The binder covers a mostly helical surface where tyrosines and leucines lie among charged side chains, bordered by short loops. This surface belongs to a PII-uridylyltransferase/glutamine-synthetase adenylyltransferase domain-containing protein from unclassified Deltaproteobacteria. All structures and binding outcomes here are computed predictions, not measurements.

Target sequence: MNLEECSNLPGWELVEKGICDLRDGRLTEHSWLVTCAVTRLRALGLEIPNAEAGSTEAELQLYRLLVSSEVSDPYYRYNSMLRRLVSFEQALEAVVWRERRAAASDRPELASVQSS

Starting minibinder, 87 residues: SKSKRKKVKKLMDKEMLEYFEKASKTSTDDPKKEKELKDQMRKVERDFGDIGDEIEDDDEDVDFDKLEKELKKVAKRIEKIFKKAKQ

Predicted starting complex, target first:
Amino acid sequence: MNLEECSNLPGWELVEKGICDLRDGRLTEHSWLVTCAVTRLRALGLEIPNAEAGSTEAELQLYRLLVSSEVSDPYYRYNSMLRRLVSFEQALEAVVWRERRAAASDRPELASVQSS
Amino acid sequence: SKSKRKKVKKLMDKEMLEYFEKASKTSTDDPKKEKELKDQMRKVERDFGDIGDEIEDDDEDVDFDKLEKELKKVAKRIEKIFKKAKQ
């Protein structure tokens, strides 16, 4: 899975920015958002540099940035970002599943139970 | 009121930060204790979500005094959860 195949998925703008920030060593709300989900995103095929899987601090650091940046409603922004991330993960999972099904159909004997 | 909404929002920010700080500093090698902790953490996060949704409601009938009491109940539960996890 490459990043260009993700460009039309909902929430990609957040994930792309987070990955770019991580690549450049920038610790931003987007980099921490992606770090929160790094294990699942990598399992779905994304290449994510410089993010510690299993980080127990990612949610803390994200929320700390939102509060310190004085956005008018840190909880609303935090929840909005998570919802968009989940939307991206679900859309990406659907793409991965379709690709696996297509690969399985390259074996016609296995794909058709009724053909004999 | 606008003043009560701001007070509850600040209290929620404070409680969410304290929660995440305790969560980040708490670890256990025991799989059973870790599962119990994670289950209790999910319940806390649900309670925060319910309260946060009510705070964002533009309805003038929102009872912010009730929401403040609910946040204090959540804060007490957080203390119990992480105190138990340290044993």
């Amino acid at each position: 899975m490459n990043l260009e195949e993700c460009s039309n998925l909902p929430g990609w703008e957040l994930v792309e920015k987070g990955i770019c920030d991580l690549r450049d060593g920038r610790l931003t709300e987007h980099s921490w958002l992606v770090t929160c989900a790094v294990t699942r995103l990598r399992a779905l095929g994304l290449e994510i540099p410089n993010a510690e899987a299993g980080s127990t601090e990612a949610e803390l650091q994200l929320y700390r940035l939102l509060v310190s940046s004085e956005v008018s409603d840190p909880y609303y922004r935090y929840n909005s970002m998570l919802r968009r991330l989940v939307s991206f993960e679900q859309a990406l999972e659907a793409v991965v599943w379709r690709e696996r099904r297509a690969a399985a159909s390259d074996r016609p004997e296995l794909a058709s139970v009724q053909s004999s | 009121s606008k003043s009560k909404r701001k007070k509850v929002k600040k209290l929620m920010d404070k409680e969410m930060l304290e929660y995440f700080e305790k969560a980040s500093k708490t670890s256990t090698d025991d799989p059973k204790k870790e599962k119990e902790l994670k289950d209790q953490m999910r319940k806390v996060e649900r309670d925060f979500g319910d309260i946060g949704d009510e705070i964002e409601d533009d309805d003038e009938d929102v009872d912010f005094d009730k929401l403040e009491k609910e946040l204090k109940k959540v804060a007490k539960r957080i203390e119990k959860i992480f105190k138990k996890a340290k044993q």

The binder's first helix lays Met12, Met16, Leu17 and Phe20 across a patch that includes target Leu60, Tyr63 and Tyr75, while binder Lys9 forms a salt bridge with target Asp73. Each design is made from, and compared with, the best so far, called the parent.

## Design 1

What does D13N/A23I/E68V do to the starting binder?

Prediction: The modelled interface improves greatly, and this becomes the parent. On the first helix, Asn13 keeps aspartate's hydrogen bond to target Tyr63 without the charge, and Ile23 reaches target Thr56, where alanine made no steady contact. Position 68, on the third helix, stays off the interface. The added packing may help, but no substitution is tested alone.

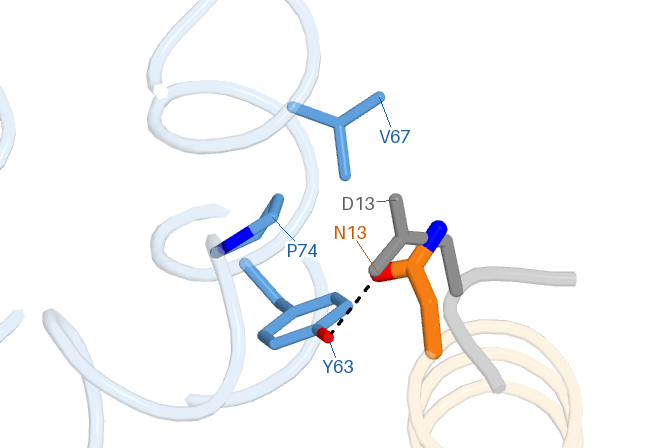
D13N beside target Tyr63, Val67 and Pro74, with the old side chain gray, the new one orange and target residues blue. The close-ups each come from a single predicted structure, whose polar contacts are dashed; the text follows the consensus of the predictions, so the two can differ.

## Design 2

How does the binder fare with N13I/I23L/E56L?

Prediction: It is far inferior by the score. No reliable bound arrangement emerges. In the parent, Asn13 and second-helix Glu56 hydrogen-bond to target Tyr63 and Tyr75 respectively. Hydrocarbon side chains cannot, which may contribute.

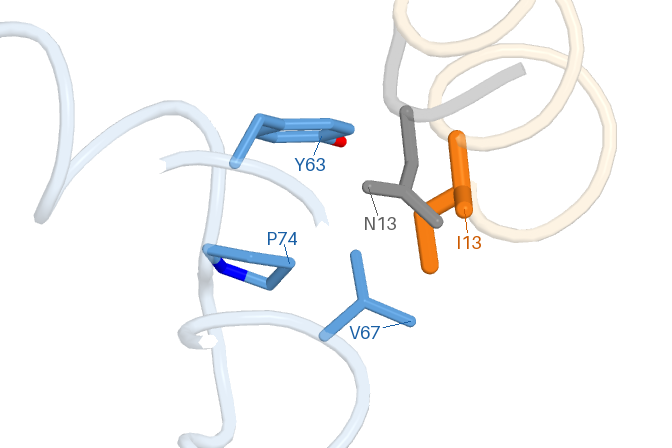
N13I near target Tyr63, Val67 and Pro74.

## Design 3

What follows from F20Y/E21R, neighbors on the first helix?

Prediction: Predicted affinity falls sharply. The parent's Phe20 nestles among target Glu59, Leu60, Tyr63 and Tyr78, with binder Glu21 against the same leucine. The variant cannot be placed with confidence, so the effects of the added hydroxyl and the reversed charge remain entangled.

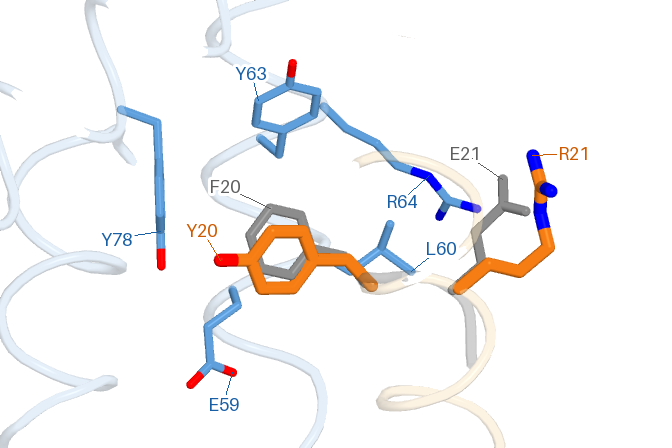
F20Y/E21R laid onto the parent's pose, with target Glu59, Leu60, Tyr63, Arg64 and Tyr78.

## Design 4

What happens when D50Q/D53R replaces two second-helix acids?

Prediction: The predicted effect is negative. Asp53 formed a salt bridge with target Arg83, which binder Asp50 only grazed. Gln50 makes no lasting contact, and Arg53 sets a positive charge beside the target's arginine, probably turning attraction into repulsion.

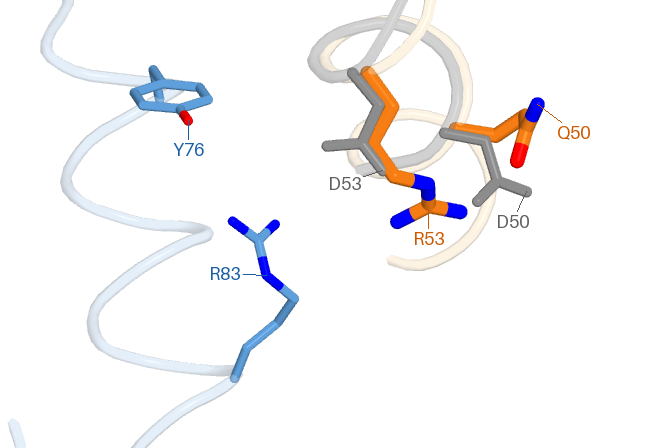
D50Q/D53R beside target Tyr76 and Arg83.

## Design 5

How does enlarging two small residues with S24N/G52E play out?

Prediction: The modelled interface deteriorates markedly. Asn24 keeps serine's contact with target Leu60 but not Glu57, while binder Glu52 meets target Tyr76. The binder shifts, gaining second-helix bonds but losing Lys9's bridge to target Asp73. The extra bulk may be displacing it.

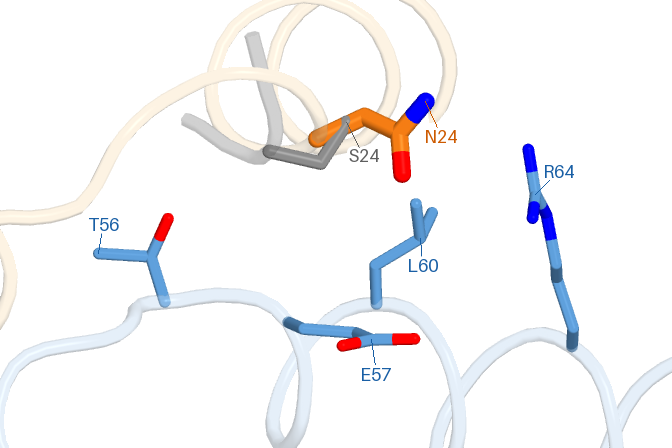
S24N with target Thr56, Glu57, Leu60 and Arg64.

## Design 6

Which way does F20K/E56A move the score?

Prediction: The pair is predicted to diminish binding severely. The model finds no convincing placement. Lysine plausibly suits Phe20's largely hydrophobic niche poorly, and alanine cannot supply Glu56's hydrogen bond to target Tyr75.

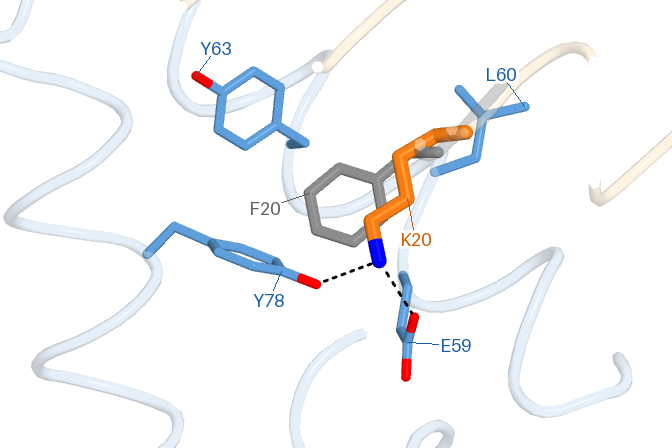
F20K among target Glu59, Leu60, Tyr63 and Tyr78.

## Design 7

What comes of altering a charge on each of two helices with K9E/D53Q?

Prediction: Predicted affinity falls. Glu9 gains a hydrogen bond to target Tyr75 but faces target Asp73 with a like charge, and Gln53 merely brushes target Tyr76 and Arg83. Two lost salt bridges likely outweigh the new bond.

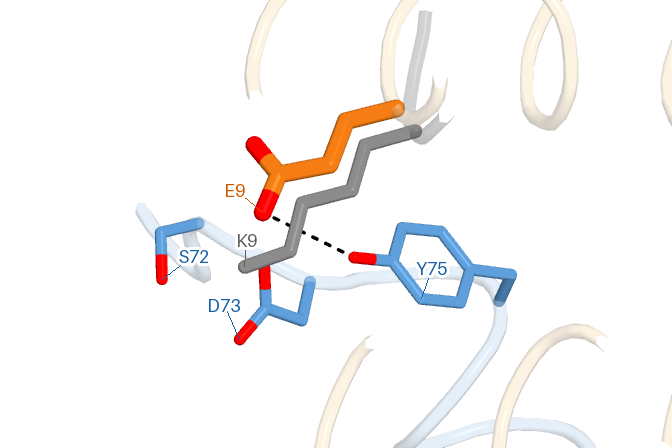
K9E near target Ser72, Asp73 and Tyr75.

## Design 8

How does K9M/E21Q/F48N compare with the parent?

Prediction: It is much inferior by the score. Met9 still rests on target Tyr75 but cannot pair with target Asp73. Gln21 keeps contact with target Leu60, and Asn48 gains a backbone hydrogen bond with target Tyr75. The missing salt bridge is one possible cause.

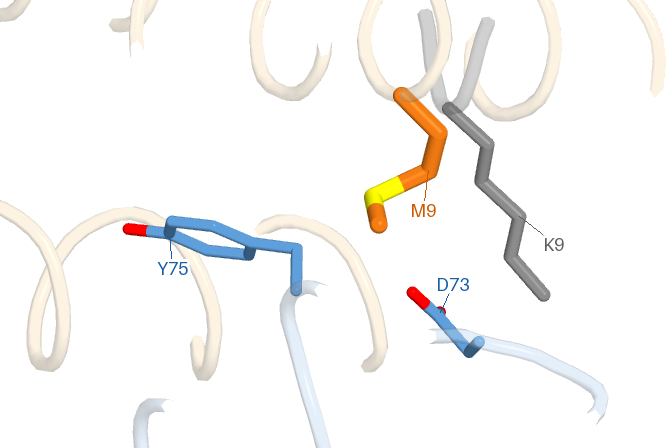
K9M beside target Asp73 and Tyr75.

## Design 9

What is the effect of K9R/M16L/E56M?

Prediction: The predicted effect is strongly negative. Arg9 only skims target Ser72, Leu16 lacks methionine's contact with target Tyr78, and Met56 offers no hydrogen bond to target Tyr75. The binder moves, and its bridges to target Asp73 and Arg83 both open. Preserving a charge need not preserve its pairing.

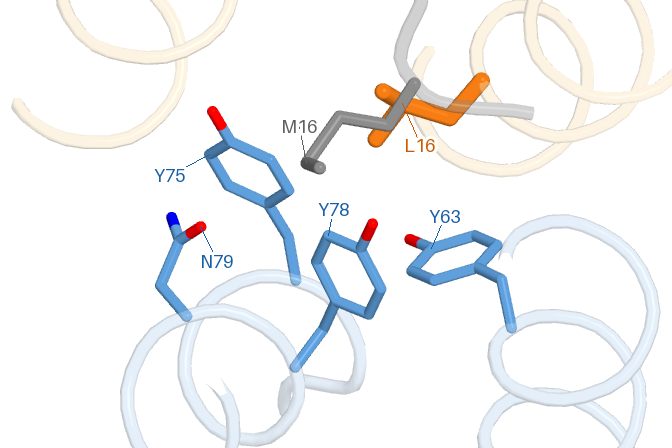
M16L with target Tyr63, Tyr75, Tyr78 and Asn79.

## Design 10

Where does L17K/E56Q lead?

Prediction: The modelled interface deteriorates. Leu17 lay against target Tyr63, whereas Lys17 meets target Tyr75 in a repositioned binder. Binder Met16 also leaves target Tyr63, and Gln56 touches only target Tyr76. A charge on the first helix's hydrophobic face may drive the rearrangement.

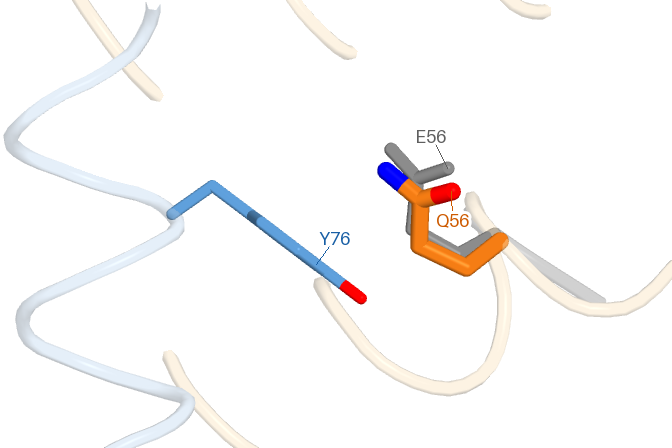
E56Q near target Tyr76, with the parent laid onto the new pose.

## Design 11

How do the chemically modest substitutions L17I/F20Y/E21Q fare?

Prediction: Predicted affinity drops steeply. Ile17 and Gln21 keep their predecessors' partners, while Tyr20 trades contact with target Tyr63 for a hydrogen bond to target Tyr78. Binder Ser24 and Ile55 lose target Glu57 and Tyr75 respectively. These small changes do not readily explain so large a drop.

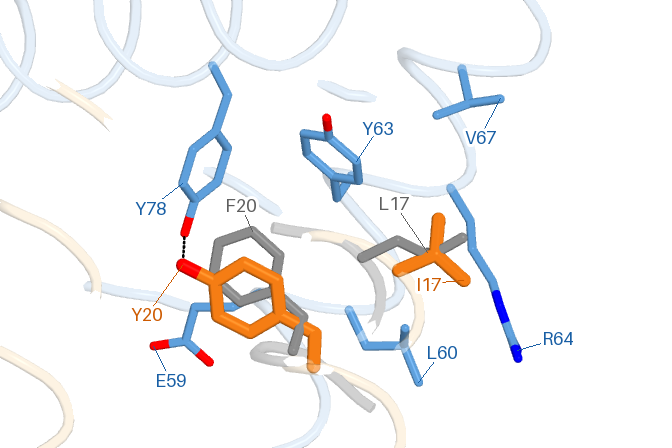
L17I/F20Y among target Glu59, Leu60, Tyr63, Arg64, Val67 and Tyr78.

## Design 12

What does K9M/L17P do within the first helix?

Prediction: It is predicted to diminish binding greatly. No trustworthy complex results. Methionine cannot form Lys9's salt bridge, and proline, lacking a backbone amide hydrogen, may distort the helix where Leu17 met target Tyr63.

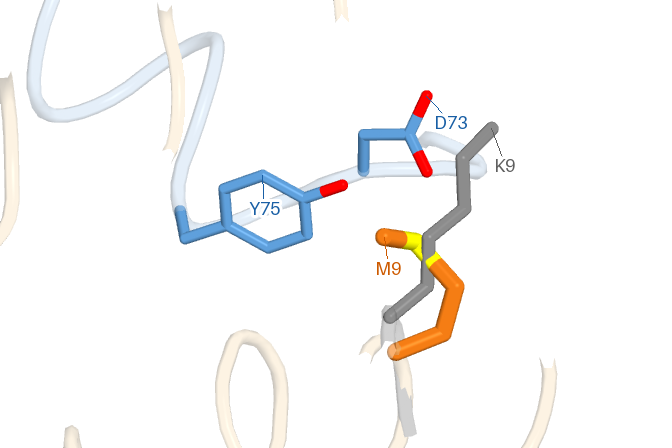
K9M laid onto the parent's pose, beside target Asp73 and Tyr75.

## Design 13

What is the net result of F20L/S24A/E45K?

Prediction: The score is about level, and the parent stays. Lys45 turns a like-charge encounter with target Glu59 into a salt bridge. Leu20 loses target Tyr78, while Ala24 leaves target Leu60 and gains a backbone hydrogen bond with target Thr56. Gains and losses may cancel.

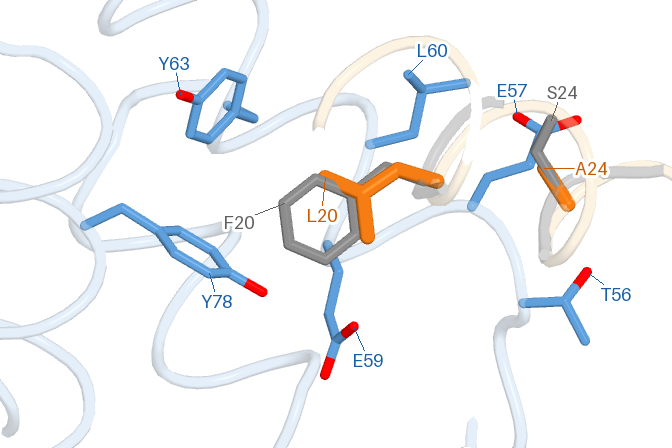
F20L/S24A with target Thr56, Glu57, Glu59, Leu60, Tyr63 and Tyr78.

## Design 14

What if K9F/E56F brings two aromatic rings near the target's tyrosines?

Prediction: Predicted affinity falls a long way. The binder's position becomes uncertain. Phenylalanine can reproduce neither the bridge to target Asp73 nor the hydrogen bond to target Tyr75, suggesting that this patch favors polar partners despite its rings.

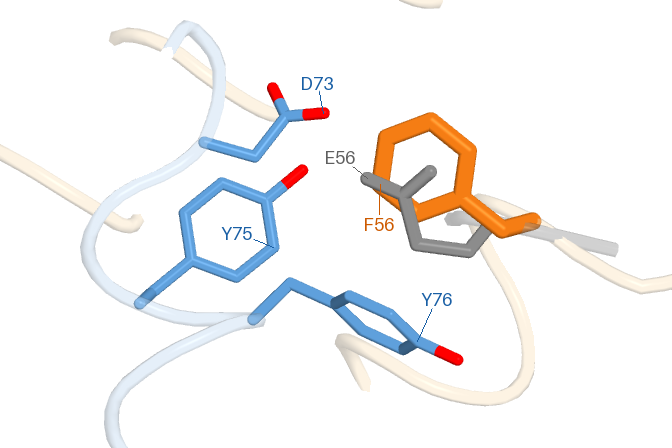
E56F laid onto the parent's pose, near target Asp73, Tyr75 and Tyr76.

## Design 15

How do two previously seen substitutions behave together as F20Y/E56Q?

Prediction: They are predicted to boost binding, and this becomes the parent. Gln56 replaces a like-charge approach to target Asp73 with a hydrogen bond, keeping the one to target Tyr75. Tyr20 leaves target Tyr63 and bonds to target Tyr78. Binder Ile23, Thr26 and Thr28 add hydrogen bonds to the target loop at Gly54 and Thr56.

Relieved repulsion and added bonds plausibly explain the gain, though neither substitution can take sole credit. Both appeared in lower-scoring designs, so the accompanying changes matter.

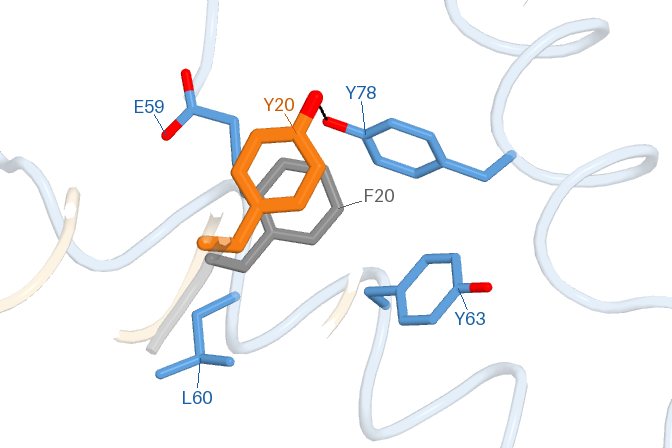
F20Y among target Glu59, Leu60, Tyr63 and Tyr78.

## Design 16

How does this parent respond to S24V/G49L/Q56L?

Prediction: The result is far inferior by the score. It has no dependable docking position. Ser24 and Gly49 made backbone hydrogen bonds with target Thr56 and Arg83 respectively, close approaches that larger residues might crowd. Leucine also lacks Gln56's hydrogen-bonding amide.

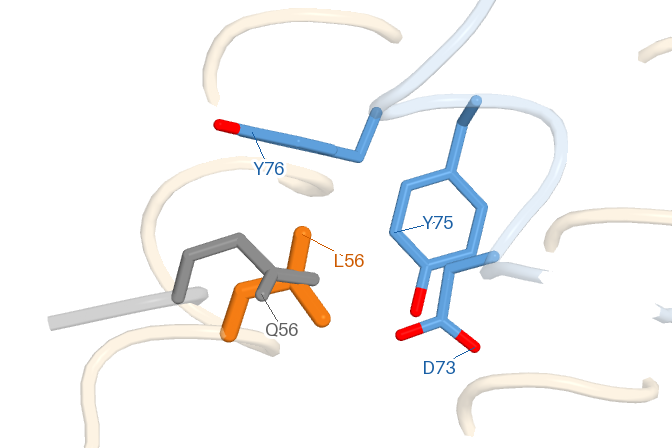
Q56L beside target Asp73, Tyr75 and Tyr76.

## Design 17

What happens when M16F/Y20L moves an aromatic ring one helical turn?

Prediction: Predicted affinity is essentially unchanged, so the parent is retained. Phe16 touches target Tyr63, Tyr75 and Tyr78, as methionine did, while Leu20 exchanges target Tyr78 for Tyr63. Although the binder shifts, this patch seems to accept different hydrophobic shapes.

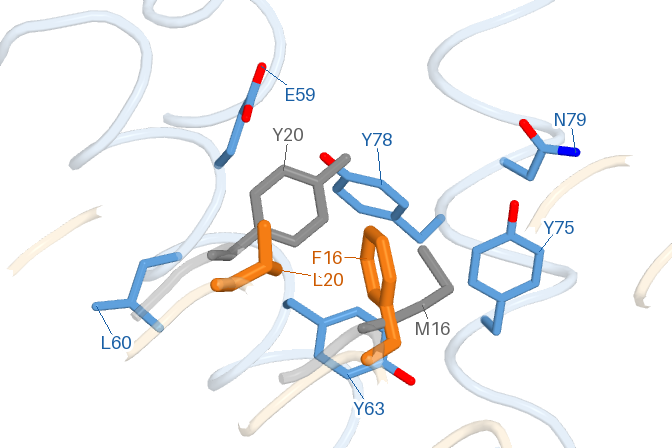
M16F/Y20L with target Glu59, Leu60, Tyr63, Tyr75 and Tyr78.

## Design 18

What does the pairing M16F/Q56L yield?

Prediction: The predicted effect is heavily negative. The complex is too uncertain to read contacts from. Since Phe16 was tolerated alongside Leu20, suspicion falls on losing Gln56's hydrogen bonds to target Asp73 and Tyr75.

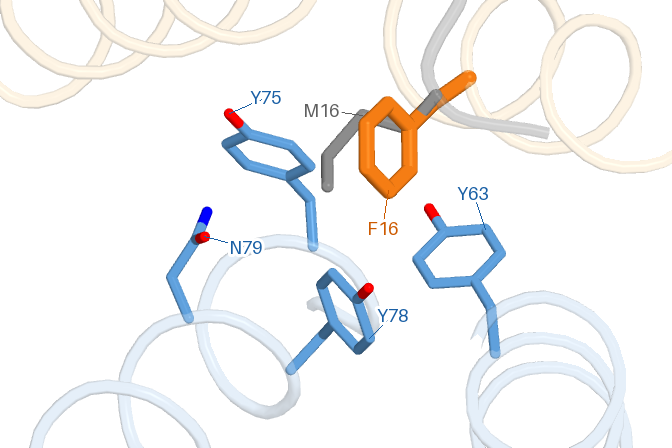
M16F near target Tyr63, Tyr75, Tyr78 and Asn79.

## Design 19

How does K43N/E45K/E60P affect the model?

Prediction: The modelled interface deteriorates substantially. Lys45 again bridges to target Glu59, but binder Ile23 and Ser24 lose their backbone bonds with target Thr56. Binder positions 43 and 60 have no stable target contact before or after. Proline in the loop after the second helix might act indirectly, but the contacts leave the cause open.

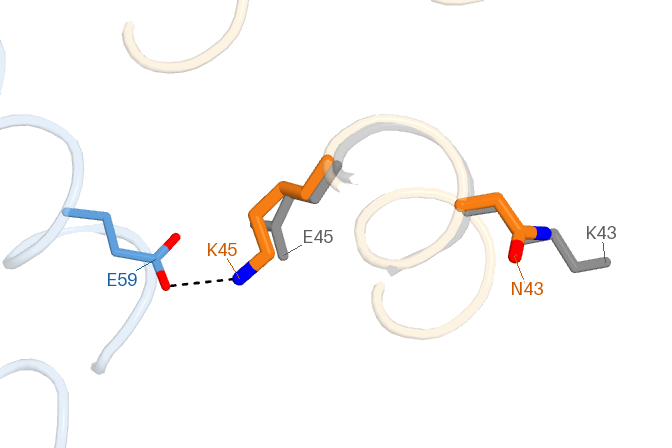
K43N/E45K with target Glu59, the parent laid onto the new pose.

## What the target wants

Design 15 is the overall best, carrying D13N/F20Y/A23I/E56Q/E68V. It is far superior to the start by the score, with a confidently predicted interface.

Final sequence: SKSKRKKVKKLMNKEMLEYYEKISKTSTDDPKKEKELKDQMRKVERDFGDIGDEIQDDDEDVDFDKLVKELKKVAKRIEKIFKKAKQ

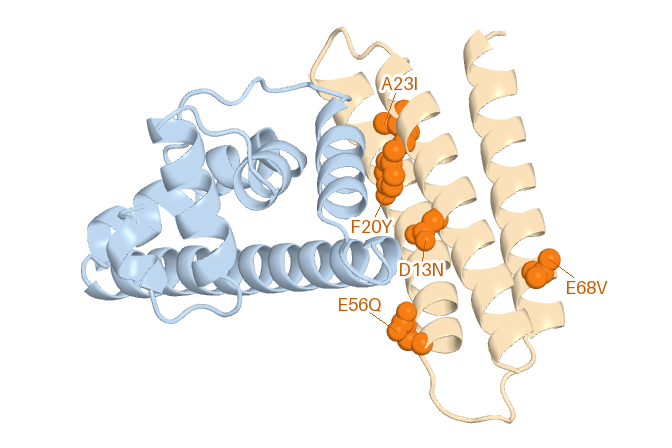
The whole final complex, with the target pale blue, the binder pale orange and side chains that differ from the start as orange spheres.

The predictions favor a hydrophobic first-helix face, at binder positions 12, 16, 17 and 20, against target Leu60, Tyr63, Tyr75 and Tyr78. In suitable combinations, position 16 accepts methionine or phenylalanine, and position 20 accepts tyrosine, phenylalanine or leucine. Alongside these, the favored binder has Asn13 bonding to target Tyr63, Ile23 against target Thr56, and a small residue at 24.

Around that core, the predictions favor matched polar partners: binder Lys9 for target Asp73, binder Asp53 for target Arg83, and binder Gln56 for target Asp73 and Tyr75. Because the substitutions come in groups, these preferences are inferences. On that footing, the models argue against breaking either salt bridge, replacing binder Leu17 or Glu21, putting lysine or proline into the hydrophobic face, and placing a nonpolar side chain at binder position 56.